The target was an HTH hxlR-type domain-containing protein from Chloroflexota, possibly a single domain of the full protein. The site considered here comprised helical residues, strand residues and the loops beside them, and the binder was a nanobody (VHH).

Target sequence: MPEACATTPMGRAIRLIGDAWILLIIINLLRGPKRFNELQAFMGHISSKTLTQRLRVLEEMGFVQRRAFLEIPPRVEYHLTEKGQEFGEVIAAIEQFAQKNLSGLVEATKTGEPL

Starting nanobody: QVQLQESGGGLVQAGGSLRLSCAASGSLSSDSEMGWYRQAPGKEREFVAGILSSGVTNYADSVKGRFTISRDNAKNTVYLQMNSLKPEDTAVYYCAVFQDHRGDDVPEDEDDMDYWGQGTQVTVSS

Here is the predicted structure of the unmutated complex.
């Protein structure tokens, strides 16, 4: 990605959309809150370190919020903020493109959802 | 930066007990996992036990029922109480930290760990 585009809103968007882990997190959270291990399971072979780092970026940018619940054992869930929900239109466009142009590919995601 | 210092290792007869301690200094996250790994001569390092700041624990099957991990969040110190020791427990025991863990389960993969201690030798004689 060109350095000149990195400081614009479009450049920042391209960096987010160009990260498969970020998109997969968003796709899963659009379906409702998820625990860390639920995200990890849906995303295949992502390490705990990588998933933690990507969730931290999304929290810092205000797209994702971490919620802790008092129970035994303690439960933590992640959910999209109102700002994060706005990714829904982007994901819908990707899904439409994938359905139209990529439906014959055998390496479709493990989520069972069209991409 | 986090520095880890293990203590409490030594020589003990089979059936005996030892208590390991690991004090963390520096900028330990409130959401950290602290844990113990061990490496016997000629073997790969393996997970022993881990604990989240919330108190959630996990143990390797080979040590369940014999080892107990605990944590003092105020002192940033993790402990491993090792009872009913066997010669198979002979290894260098390493303290490790996974900083800012965002999950509620204890990960076991050593490649996720951010910081390591220098290790303390535990030798169990038969």
């Amino acid at each position: 990605m060109p350095e000149a585009c990195a400081t614009t809103p479009m450049g920042r968007a391209i960096r987010l959309i160009g990260d498969a882990w970020i998109l997969l997190i968003i796709i899963n959270l659009l379906r409702g809150p998820k625990r860390f291990n639920e995200l990890q399971a849906f995303m295949g072979h992502i390490s705990s370190k990588t998933l933690t780092q990507r969730l931290r970026v999304l929290e810092e940018m205000g797209f994702v919020q971490r919620r802790a619940f008092l129970e035994i054992p303690p439960r933590v869930e992640y959910h999209l903020t109102e700002k994060g929900q706005e990714f829904g239109e982007v994901i819908a466009a990707i899904e439409q493109f994938a359905q139209k142009n990529l439906s014959g590919l055998v390496e479709a995601t493990k989520t069972g959802e069209p991409l | 930066q986090v520095q880890l210092q293990e203590s409490g290792g030594g020589l003990v007869q089979a059936g005996g007990s030892l208590r390991l301690s690991c004090a963390a200094s520096g900028s330990l996250s409130s959401d950290s996992e602290m844990g113990w790994y061990r490496q016997a001569p000629g073997k790969e390092r393996e997970f022993v036990a881990g604990i989240l700041s919330s108190g959630v624990t996990n143990y390797a099957d080979s040590v369940k029922g014999r080892f107990t991990i605990s944590r003092d969040n105020a002192k940033n110190t993790v402990y491993l109480q090792m009872n009913s020791l066997k010669p198979e427990d002979t290894a260098v025991y390493y303290c490790a930290v996974f900083q800012d863990h965002r999950g509620d389960d204890v990960p076991e993969d050593e490649d996720d760990m951010d910081y390591w201690g220098q290790g303390t030798q535990v030798t169990v004689s038969s």

Residues are numbered sequentially along each chain, without an antibody scheme. On the target, F36, S48, K49, T52, L55, R56 and E59 lay in helices, R66, R75, V76 and Y78 in strands, and R35, S47, P73 and P74 in loops.

All structures and effects described here were computed, not measured in experiments. Each candidate was made by changing the reference, the best nanobody so far, and was compared with it. The first reference was the starting nanobody, which had no reliably modelled binding orientation.

## Candidate 1: D100Y+D114W

Two CDR3 aspartates, neither with assignable contacts, became aromatic residues. The pair was predicted to be deleterious. The nanobody still lacked a dependable placement, so no structural reason could be given.

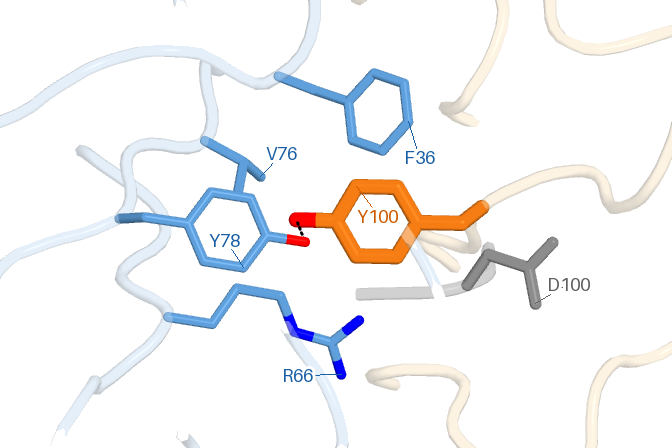
D100Y near target F36, R66, V76 and Y78, with the old binder laid onto the new pose; in close-ups the old side chain is gray, the new one orange and target residues blue. Here and below, any dashes link polar atoms that lie close in one sampled model; the text follows the consensus of the predictions, so the two can differ.

## Candidate 2: D100W+H101L+R102V

Three consecutive polar CDR3 residues, with no established partners, were made hydrophobic. This candidate was expected to be a weaker binder. Its orientation stayed uncertain; added hydrophobicity evidently did not suffice to define an interface.

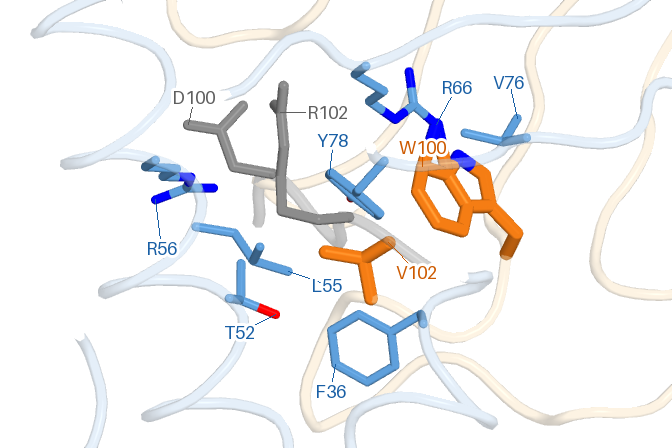
R102V and D100W with target F36, T52, L55, R56 and Y78.

## Candidate 3: D112Q

Further along CDR3, D112, whose contacts were likewise unknown, became a neutral glutamine. The change was predicted to impair binding. No trustworthy model emerged to explain why.

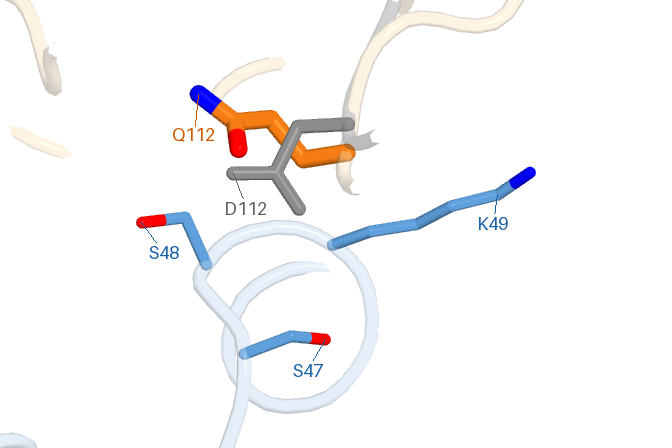
D112Q beside target S47, S48 and K49.

## Candidate 4: F98I

F98, near the start of CDR3 and without defined contacts, exchanged its ring for a branched aliphatic chain. Binding was predicted to weaken. The placement remained unresolved, and the starting nanobody was still the reference.

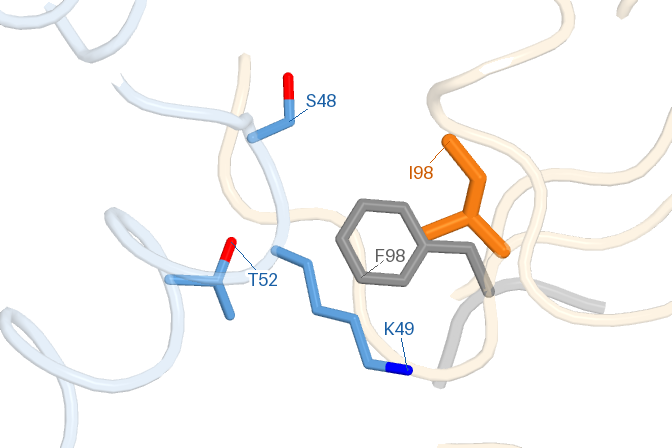
F98I with target S48, K49 and T52.

## Candidate 5: H101Y+R102W

H101 and R102 in CDR3, neither yet placed against the target, became tyrosine and tryptophan. The modelled interface improved greatly, and this candidate became the reference.

The nanobody now adopted a well-defined orientation. Y101 packed against target F36 and S48. W102 lay against target F36, T52, L55, R56, E59, R66 and Y78, while its backbone hydrogen-bonded to T52 and Y78. The rings probably anchored the loop by covering hydrophobic groups and the aliphatic stems of charged side chains. Removing an arginine near target R56 and R66 may also have relieved repulsion. Because the changes came together, their separate shares were unknown.

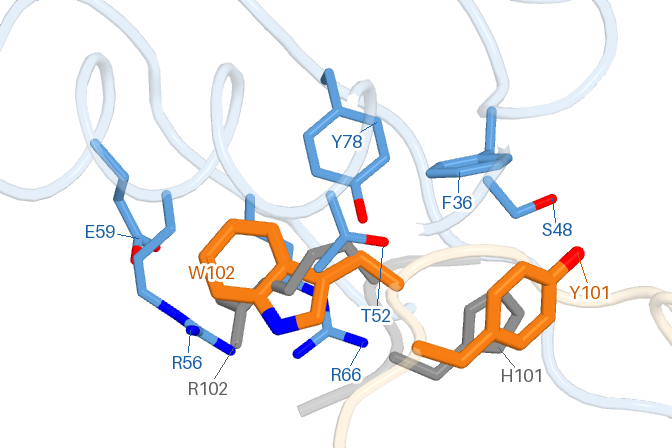
R102W and H101Y among target F36, S48, T52, R56, E59, R66 and Y78.

## Candidate 6: F98I

F98I was tried on the new reference, where the phenylalanine packed against target S48 and K49. It was predicted to be strongly deleterious.

I98 made no persistent contact. Although binder D104 gained packing and a backbone hydrogen bond at target N37, Y101 lost target F36, and W102 lost its packing on E59 and its hydrogen bond to Y78. The phenyl ring therefore seemed both to touch the target and to position the neighbouring aromatic residues.

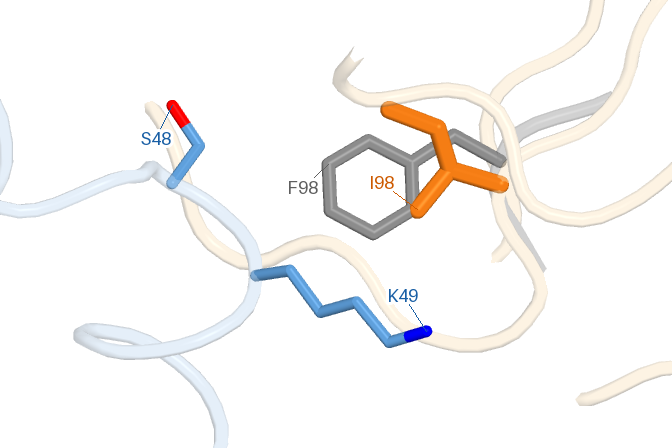
F98I beside target S48 and K49.

## Candidate 7: D105S

D105 in CDR3, which hydrogen-bonded to target N37, was shortened to serine. The modelled interface deteriorated, and the change was discarded. S105 kept the hydrogen bond, so the contacts did not account for the loss.

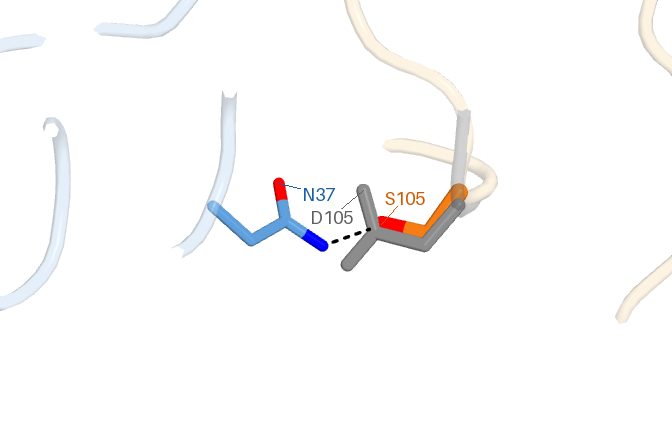
D105S next to target N37.

## Candidate 8: S54T+F98L+D100S

In the reference, S54 of CDR2 grazed target P74, F98 packed on target S48 and K49, and D100 formed a salt bridge with target R56. Replacing them was predicted to weaken binding substantially.

T54 had no stable contact, L98 only brushed K49, and S100 offered R56 a hydrogen bond without a complementary charge. Binder D31 also lost its salt bridge with target R66. Poorer packing and lost charge pairing could both have contributed.

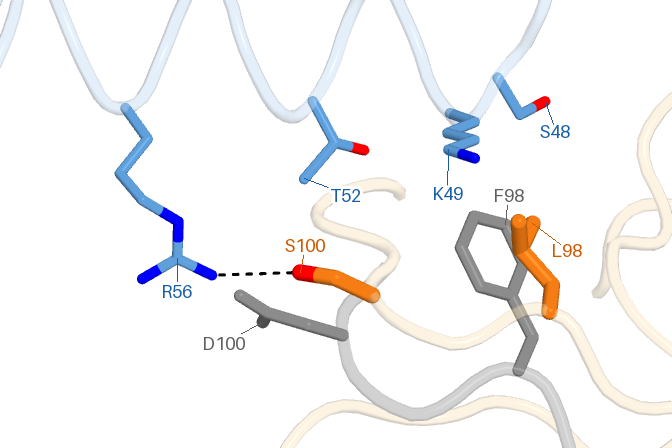
D100S and F98L with target S48, K49, T52 and R56.

## Candidate 9: Y101W+D104R

This candidate enlarged Y101, which rested on target F36 and S48, and reversed the charge of D104, which paired with target R35 and hydrogen-bonded to the backbone of target V76. A much weaker binder was expected.

The defined orientation disappeared. An arginine facing R35 would plausibly be repelled, and tryptophan may have been too bulky at 101, but the two effects could not be separated.

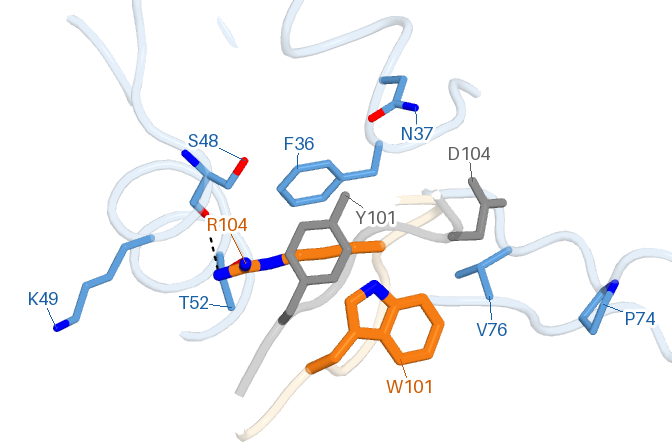
D104R and Y101W with target F36, N37, S48, P74 and V76.

## Candidate 10: F98P+D105H

Proline replaced F98, the partner of target S48 and K49, and histidine replaced D105, the partner of target N37. The modelled interface deteriorated sharply, and the nanobody could no longer be placed reliably. Proline removes the ring and restricts the backbone, which may have distorted CDR3, although histidine could have shared the blame.

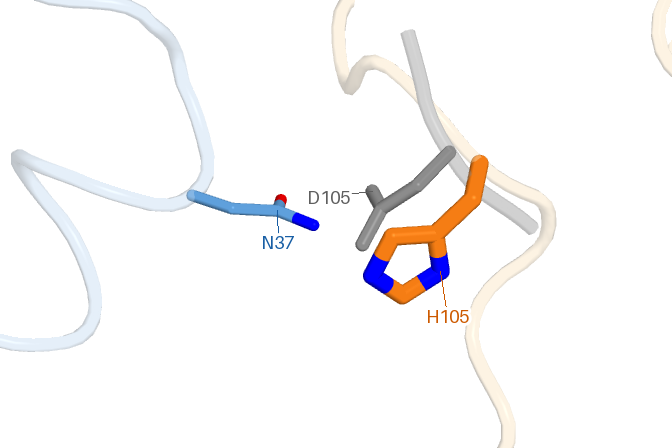
D105H near target N37.

## Candidate 11: Y101V

Y101, packed against target F36 and S48, was changed alone to valine. This was predicted to impair binding severely. No credible orientation remained even with W102 present, suggesting that the tyrosine was needed in its own right and that valine was too short to replace it.

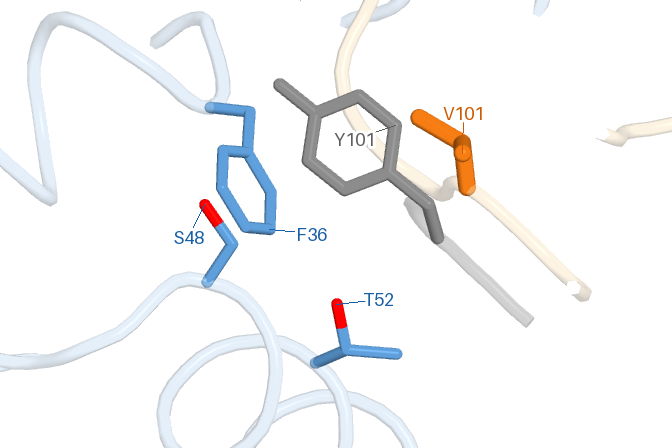
Y101V with target F36, S48 and T52.

## Candidate 12: F98V+D105E+D112N

These changes affected F98, on target S48 and K49; D105, bonded to target N37; and D112, which packed on S48 and made backbone-mediated hydrogen bonds with K49. The combination was predicted to be deleterious.

E105 kept N37 and added a salt bridge with target R35, and binder D100 gained packing on target T52. However, V98 lost steady contact, and N112 retained only a hydrogen bond to S48. The losses around S48 and K49 apparently outweighed the gains.

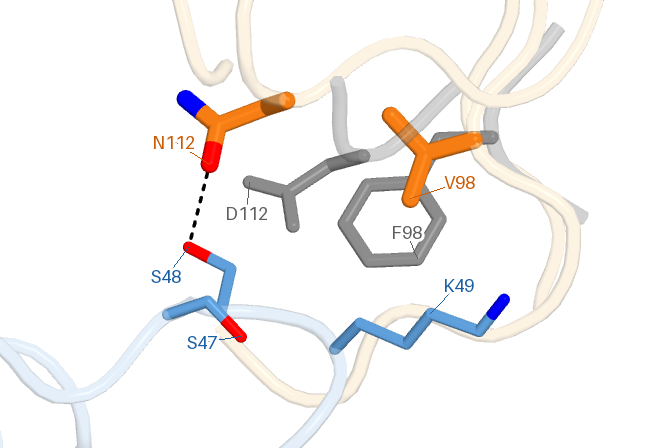
D112N and F98V beside target S47, S48 and K49.

## Candidate 13: D100E

D100, salt-bridged to target R56, was lengthened by one methylene group. The change was predicted to strengthen binding and was carried into the new reference. E100 kept the salt bridge and also packed against R56, so the extra reach probably allowed a closer fit while preserving the charge.

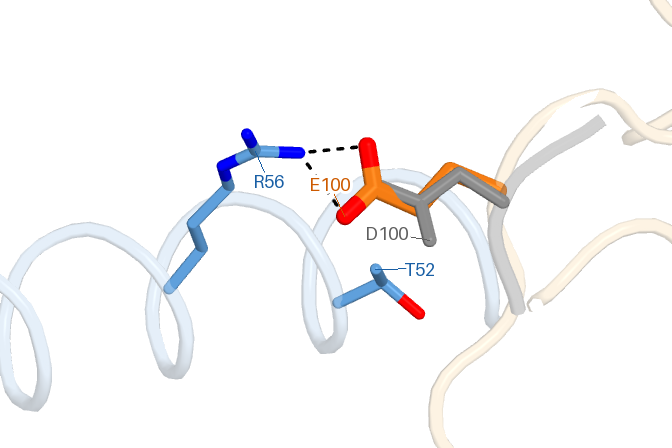
D100E with target T52 and R56.

## Candidate 14: D31L+P107S+D112S

D31 in CDR1 formed a salt bridge with target R66. In CDR3, P107 lightly touched target S48, while D112 packed on S48 and hydrogen-bonded to the backbone of target K49. Together, their replacements were predicted to be beneficial, and the candidate became the reference.

L31 packed on R66, S107 still only skimmed S48, and S112 kept the hydrogen bond while packing on K49. Elsewhere, binder V56 met target P74, D104 packed on target R75, and D109 hydrogen-bonded to the backbone of target S48. The gain may have come from this broader settling of the loops and could not be assigned to one change.

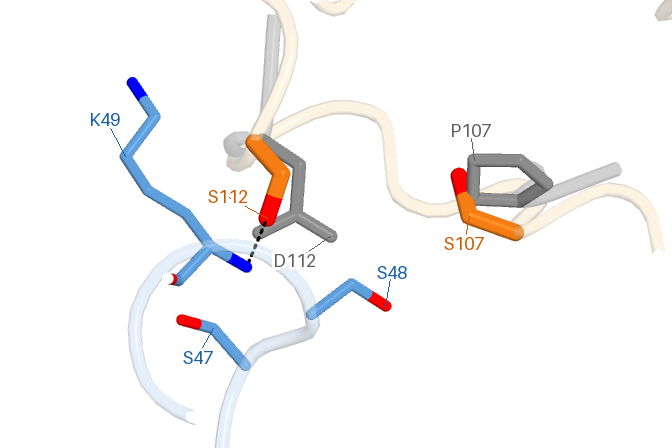
D112S and P107S near target S47, S48 and K49.

## Candidate 15: S107Y

S107, at the margin of contact with target S48, became tyrosine. The result was expected to be a far weaker binder. Y107 did pack on S48, but binder D109 lost its packing and hydrogen bonds there. The bulky ring probably displaced a more useful polar partner.

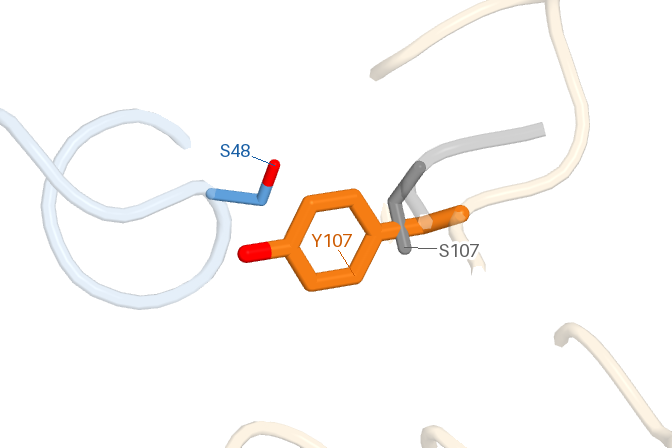
S107Y next to target S48.

## Candidate 16: D104Q

D104 paired with target R35, packed on target R75 and V76, and hydrogen-bonded to the V76 backbone. Its replacement by glutamine was predicted to impair binding.

Q104 kept only the packing on V76. Binder L31 and V56 lost target R66 and P74, respectively, and D109 lost a hydrogen bond to target S48. The short, charged aspartate thus appeared to steady contacts beyond its own.

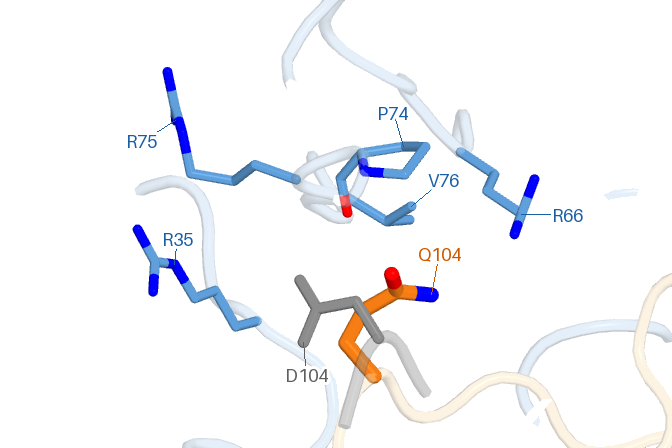
D104Q with target R35, R66, P74, R75 and V76.

## What the predictions favored

Candidate 14 was the best overall. It carried D31L+D100E+H101Y+R102W+P107S+D112S, had a confidently modelled interface, and was expected to be a much stronger binder than the starting nanobody.

Final nanobody: QVQLQESGGGLVQAGGSLRLSCAASGSLSSLSEMGWYRQAPGKEREFVAGILSSGVTNYADSVKGRFTISRDNAKNTVYLQMNSLKPEDTAVYYCAVFQEYWGDDVSEDEDSMDYWGQGTQVTVSS

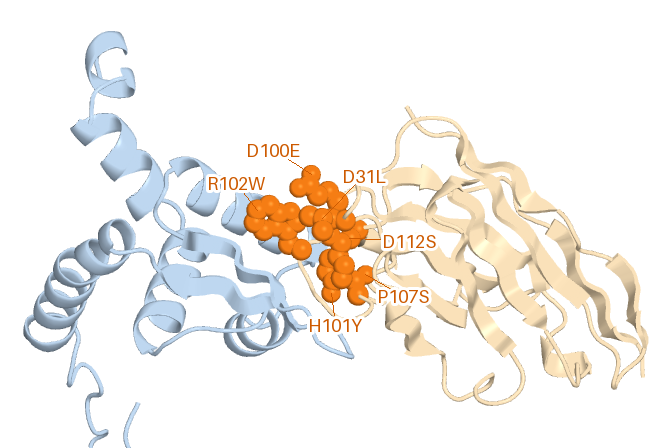
The final complex, with the target pale blue, the binder pale orange and side chains that differ from the start as orange spheres.

The predictions favored an aromatic core in CDR3: F98 on target S48 and K49, Y101 on F36 and S48, and W102 across the surface from F36 and T52 to R66 and Y78. Around it, they favored acidic side chains facing the target's basic ones, with binder E100 at R56, D104 at R35 and D114 at K49. Binder D109 and S112 supplied hydrogen bonds at target S48 and K49, while L31 and V56 added peripheral packing on target R66 and P74.

The models argued against aliphatic replacements at binder positions 98 and 101, removing the charge at 104, serine at 105, and a bulky ring at 107, where a new contact came at the expense of those already made by D109.